Editing a minibinder against a Sneathiella acetyltransferase

The target is the [ribosomal protein bS18]-alanine N-acetyltransferase from Sneathiella.

Target sequence: MTDLFTETDFFTDSSAATLASALHARCFDDPWNEEAFVSALNIPGTILQVMCVAKEPTAFALYRQILDEAEILSLGTVPELREKGIATRLLDDGIKFLRERKTQILLLEVGVQNIAAQQLYRAKGFREIGRRPNYYNHGAGGEDAIMMKLQL

Starting binder: REEGARFVREQAAEHGFPEEDMNVIEDEDAVSYIAIPPANPNYRLDFRLRRSGTLALYFRAKKADLARALDPLSPDAPERFAAFIREARELAAR

Predicted structure:
């Protein structure tokens, strides 16, 4: 395994929206577009984290902070660097940043079928606090979600 | 805290989300009331009442998000709650 040189940056305005949308499109089949990131990053408390590996942006997390708690709205790693510990490093850096900002609680949702993400979050100390059944979405084919919490 | 919980139940019910139709999740830090509109399942509203007494209001959709906070004991709390609901419904209509 080669050592991967990683750097992480945090953005609190829409200046990084183009980068965020491009990175999101590499991570997901139905990505947010640039306009969605501009809108989100213009809301107070939105924090974009971008991690570079060898100076190439490869992973991101989007957070919403309100009061002393925050939520992971989205998190992704480009496919070619998955399963190489990048998501773990991203999350470690994000948690450290949020602690320095006096965040006391970090929340997230993860689909019940997304076992890999669940394992990542449990390894960081996230614990399940509840579930949201699909029955309330009216959508056929919707996925139940697990709500998880980390005490910072 | 009991007054905050009453505020959430009454305000949510006034805006179409009676407590029996909400998923209620309690943890050591807060009670979360999660409402999914039956006519538009592509978004939800979360009313997270903190042990401190502050109420966090969330609108969650696949590609949109909104969060606000208010003090449910403040005289303008019902107006702030209603404003959040209007803003959330406007976002959902886009």
């Amino acid at each position: 395994m080669t050592d991967l040189f990683t750097e992480t940056d945090f953005f609190t305005d829409s200046s990084a929206a183009t980068l965020a949308s491009a990175l999101h499109a590499r991570c997901f089949d139905d990505p947010w577009n640039e306009e969605a990131f501009v809108s989100a990053l213009n809301i107070p408390g939105t924090i974009l984290q971008v991690m570079c590996v060898a100076k190439e942006p490869t992973a991101f997390a989007l957070y919403r902070q309100i009061l002393d708690e925050a939520e992971i709205l989205s998190l992704g790693t480009v496919p070619e660097l998955r399963e190489k510990g990048i998501a773990t490093r991203l999350l470690d850096d994000g948690i450290k940043f949020l602690r320095e900002r006096k965040t006391q609680i970090l929340l997230l949702e993860v689909g019940v079928q997304n076992i890999a993400a669940q394992q990542l979050y449990r390894a960081k100390g996230f614990r399940e606090i509840g579930r949201r059944p699909n029955y309330y979405n009216h959508g056929a084919g919707g996925e139940d979600a697990i709500m998880m919490k980390l005490q910072l | 805290r009991e007054e905050g919980a009453r505020f959430v139940r009454e305000q949510a019910a006034e805006h179409g989300f009676p407590e029996e139709d909400m998923n209620v999740i309690e943890d050591e830090d807060a009670v979360s009331y999660i409402a999914i509109p039956p006519a538009n399942p592509n978004y939800r509203l979360d009313f997270r009442l903190r042990r401190s007494g502050t109420l966090a209001l969330y609108f969650r959709a696949k590609k949109a998000d909104l969060a606000r906070a208010l003090d449910p004991l403040s005289p303008d709390a019902p107006e702030r709650f209603a404003a959040f609901i209007r803003e959330a419904r406007e976002l959902a209509a886009r």

All structures and binding outcomes here are computational predictions, and none has been measured.

The first variant, Asp21→Arg, comes out level with the starting design in the prediction. The binder's Asp21 sits in a loop and only grazes the target's Tyr136, and arginine finds no lasting partner. Reversing a charge this peripheral seems to matter little, and the starting design remains the current lead.

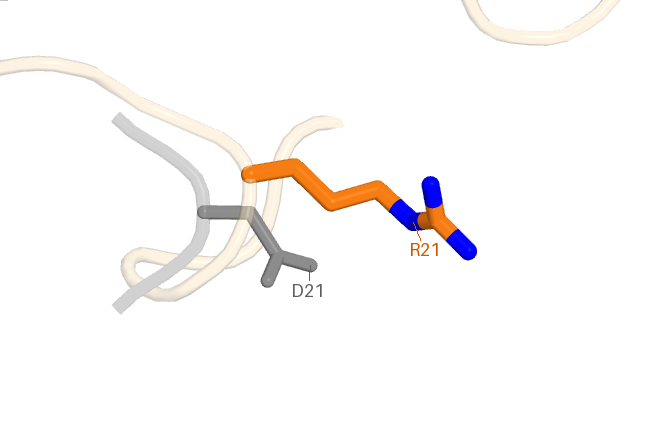
Asp21→Arg, with the old side chain in gray and the new one in orange; target residues, blue in the close-ups, are too distant to be drawn here. Only one of the repeated predictions is pictured each time, with dashes for its possible hydrogen bonds; only those that persist from model to model count as bonds in the text.

Arg44→Gln, in the binder's third strand, brings a predicted gain. Arginine forms a salt bridge with the target's Glu109, but it also lies against the target's Arg132, putting like charges together. Neutral glutamine gives up the bridge, hydrogen bonds to Arg132 and rests against the target's Tyr135. Turning a repulsion into a hydrogen bond probably outweighs the lost ion pair. This variant becomes the current lead.

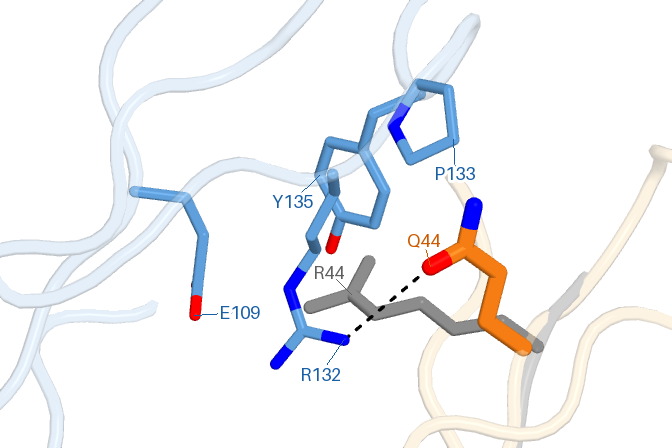
Arg44→Gln with the target's Glu109, Arg132, Pro133 and Tyr135.

With Asp29→Gln, the prediction is essentially unchanged. This binder loop residue touches the target's Ile105 either way, while its salt bridge to the target's Lys149 gives way to hydrogen bonds with Lys149 and Gln151. A neutral polar group appears to be a fair substitute here, but the edit is not kept.

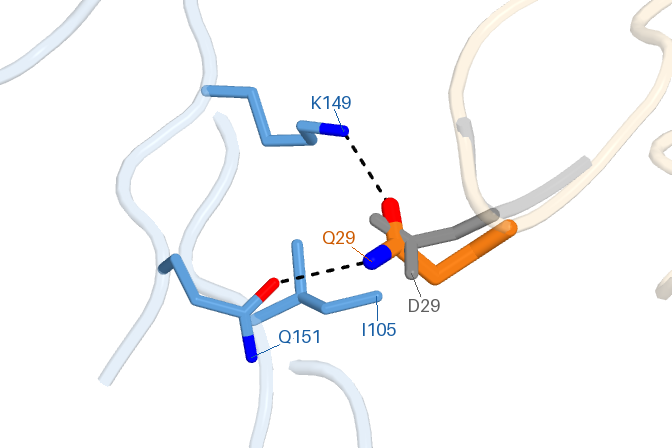
Asp29→Gln beside Ile105, Lys149 and Gln151 of the target.

Arg48→Asn falls far behind the current lead in the prediction. From the binder's third strand, Arg48 lies against the target's Leu107 and Glu69 and forms a salt bridge with the latter. With asparagine, the binder cannot be placed reliably on the target. A short, neutral side chain presumably supplies neither the reach nor the charge this spot needs.

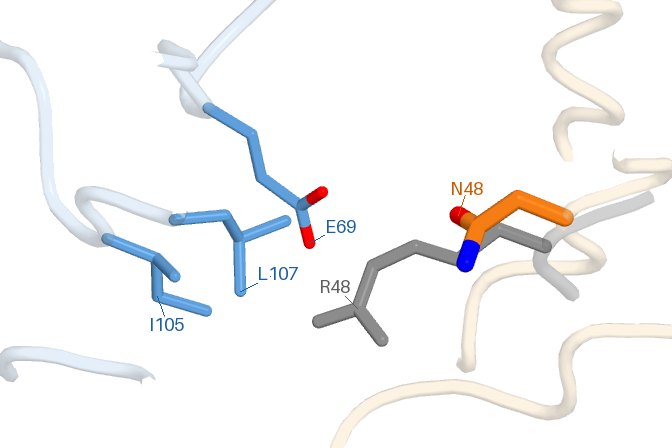
Arg48→Asn and the target's Glu69, Ile105 and Leu107.

Tyr58→Thr, in the binder's fourth strand, makes no real difference to the prediction. Tyrosine leans on the target's Ile66 and Glu71 and hydrogen bonds to its Glu69, whereas threonine holds on to nothing. The binder's Arg50 picks up contacts with Ile66, which may compensate. Tyrosine stays, though it looks less essential than its contacts suggest.

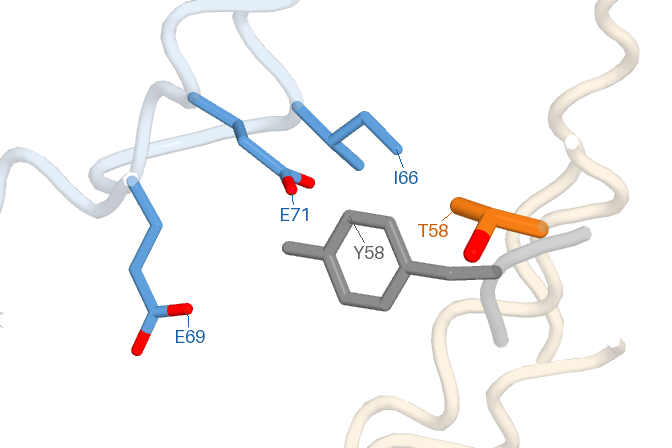
Tyr58→Thr near the target's Ile66, Glu69 and Glu71.

Glu28→Met produces a large predicted loss. In the current lead, this binder loop glutamate pairs with the target's Lys149, while methionine makes no consistent contact. Farther away, the binder's Tyr58 loses its hydrogen bond to the target's Glu69. Removing a negative charge near the lysine is a plausible cause, perhaps compounded by a shift in how the binder sits.

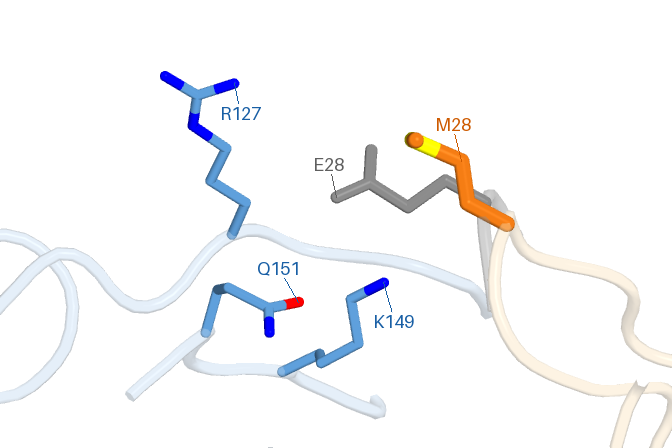
Glu28→Met with target residues Arg127, Lys149 and Gln151.

Arg50→Met ends up about even with the current lead in the prediction. In the binder's third strand, Arg50 forms salt bridges with the target's Asp68 and Glu69. Methionine instead lies against the target's Leu67 and Glu69, so nonpolar packing may make up for the lost charge pairing. The edit is not carried forward.

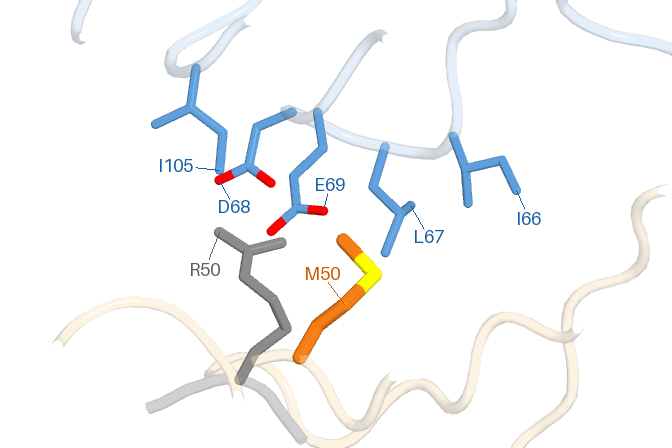
Arg50→Met among the target's Ile66, Leu67, Asp68, Glu69 and Ile105.

For Arg48→Tyr, the predicted loss is large. Arginine's contacts with the target's Glu69 and Leu107 give way to a complex too uncertain to interpret, as with asparagine. Since a bulky aromatic fares as poorly as a small amide, the position probably depends on a positive charge at the end of a long, flexible chain.

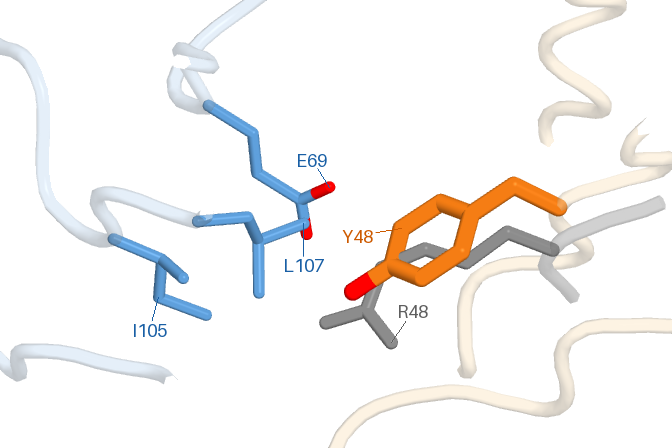
Arg48→Tyr alongside Glu69, Ile105 and Leu107 of the target.

Ala69→Glu, in the binder's fifth strand, comes out far behind in the prediction. The alanine nestles against the target's Ile66 and Leu67, and with glutamate no dependable binding arrangement emerges. A larger, charged group is likely a poor match for this nonpolar patch, although the variant cannot separate size from charge.

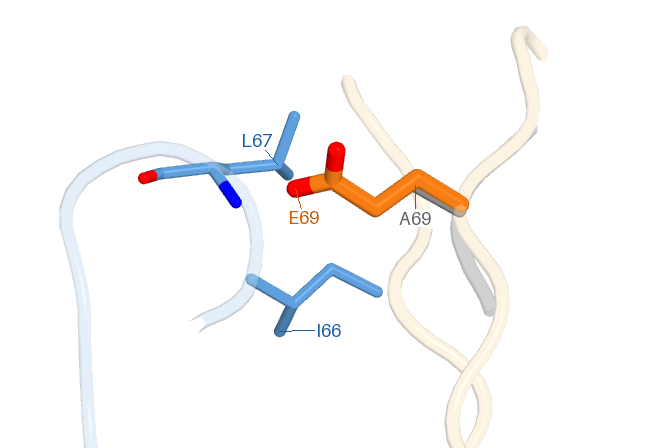
Ala69→Glu, laid onto the earlier design's pose, with the target's Ile66 and Leu67.

Glu28→Trp gives a predicted loss, milder than the one with methionine. The salt bridge to the target's Lys149 disappears, and tryptophan only brushes that lysine and the target's Gln151. Both hydrophobic replacements trail glutamate, which supports the inference that its charge is useful in this binder loop.

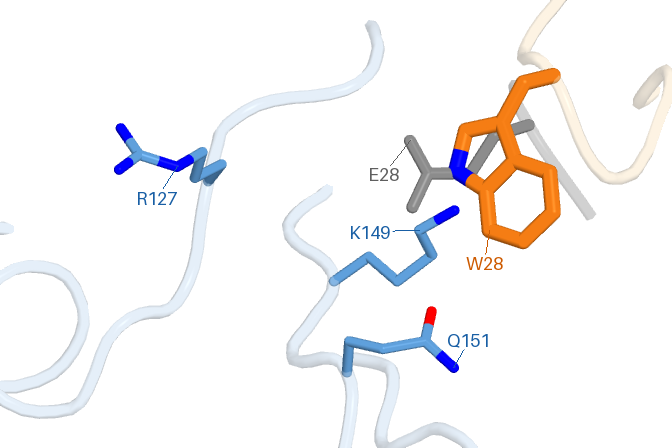
Glu28→Trp next to the target's Arg127, Lys149 and Gln151.

Arg60→Lys, in the binder's fourth strand, comes out ahead in the prediction. Both side chains form salt bridges with the target's Glu71 and Glu109, touch its Tyr135 and lie close to its positively charged Arg132. The contacts therefore do not explain the gain, though the smaller lysine tip may fit more easily among these charges. Lys60 joins Gln44 in the current lead.

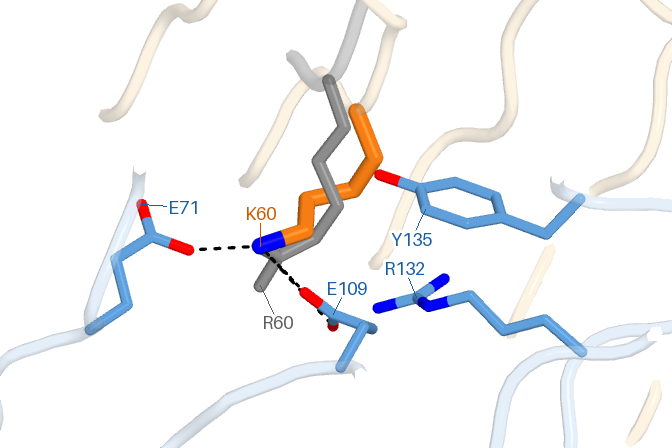
Arg60→Lys with Glu71, Glu109, Arg132 and Tyr135 of the target.

Ala56→Leu yields a predicted gain. Also in the binder's fourth strand, alanine hardly reaches the target's Glu69, whereas leucine settles against it. The longer side chain plausibly fills spare room beside the glutamate's carbon chain, even as the binder's Thr54 loses touch with the target's Leu67. Leu56 is added to the current lead.

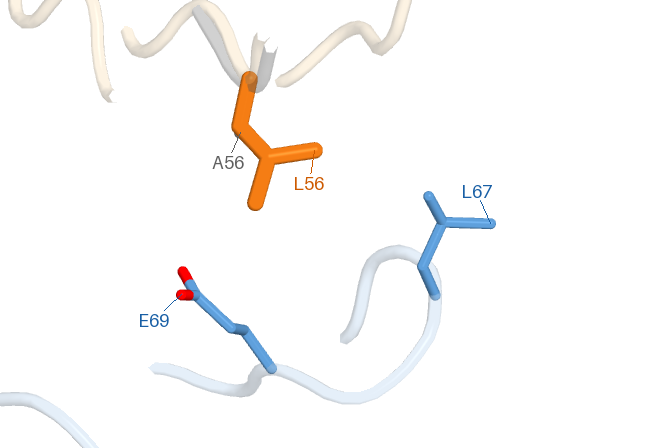
Ala56→Leu beside the target's Leu67 and Glu69.

Asp65→Pro leaves the prediction about where it was. In the binder's fifth strand, aspartate forms a salt bridge with the target's Arg64 but sits near its negatively charged Glu71. Proline removes both the attraction and the repulsion, keeps a backbone hydrogen bond to Arg64 and contact with the target's Leu73, and reaches the target's Ala40 and Ile43. These changes seem to cancel, and aspartate is retained.

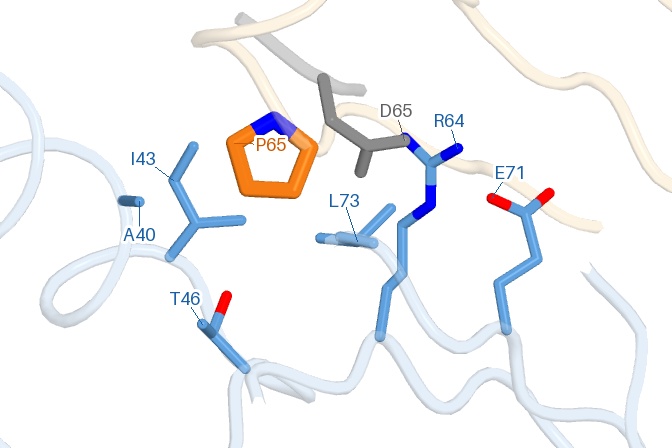
Asp65→Pro with the target's Ala40, Ile43, Thr46, Arg64, Glu71 and Leu73.

Tyr58→Arg is neither ahead nor behind in the prediction. Arginine trades tyrosine's contact with the target's Ile66 and hydrogen bond to its Glu69 for salt bridges with Glu69 and Glu71. The charges are complementary, yet taken together with threonine, the result suggests a binder position that is simply permissive. The current lead keeps tyrosine.

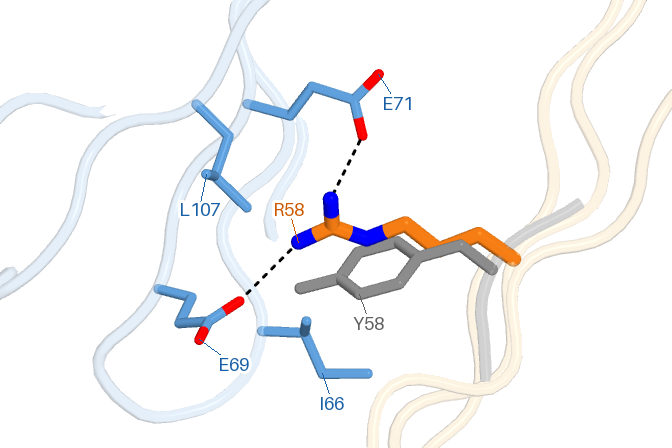
Tyr58→Arg near target residues Ile66, Glu69, Glu71 and Leu107.

Ile36→Val also draws level in the prediction. This binder loop isoleucine touches the target's Pro133, and the shorter valine no longer does so consistently. That contact apparently contributes little, and the edit is not adopted.

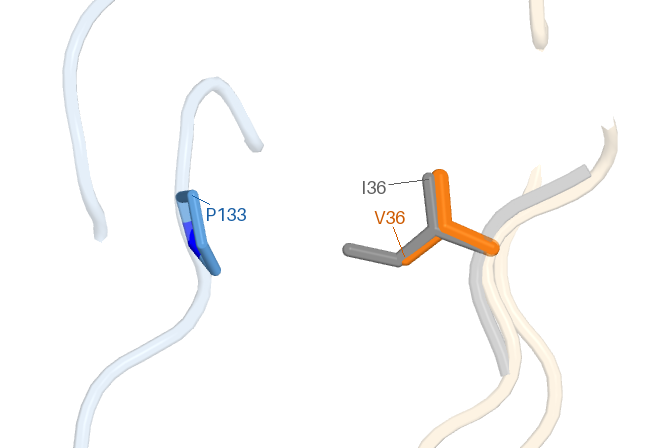
Ile36→Val and the target's Pro133.

The best design overall carries Arg44→Gln, Arg60→Lys and Ala56→Leu. It comes out far ahead of the starting binder in the prediction, with a confidently modelled interface.

Final binder: REEGARFVREQAAEHGFPEEDMNVIEDEDAVSYIAIPPANPNYQLDFRLRRSGTLLLYFKAKKADLARALDPLSPDAPERFAAFIREARELAAR

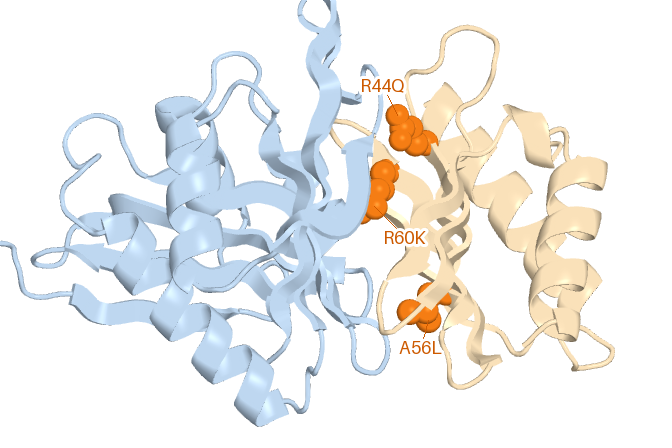
The whole final complex, with the target in pale blue, the binder in pale orange and the side chains that differ from the start as orange spheres.

Against this target, the predictions favor a binder whose strands match the charges of the target's strands while covering the nonpolar spots between them. The most sensitive binder positions tested are 48, which favors arginine against the target's Glu69 and Leu107; 69, which favors small, nonpolar alanine against its Ile66 and Leu67; and 28, which favors glutamate near its Lys149, even though that salt bridge is not evident in the final model.

Around the target's Arg132, the predictions prefer neutral, hydrogen-bonding glutamine at binder position 44, and lysine at 60 to pair with the target's Glu71 and Glu109. Leucine at binder position 56 adds useful packing against the target's Glu69. Binder positions 21, 29, 36, 50, 58 and 65 tolerate the replacements tried, with no predicted benefit. The choices to avoid are arginine at 44, neutral replacements for the binder's Arg48, hydrophobic ones for its Glu28, and a larger, acidic side chain in place of its Ala69.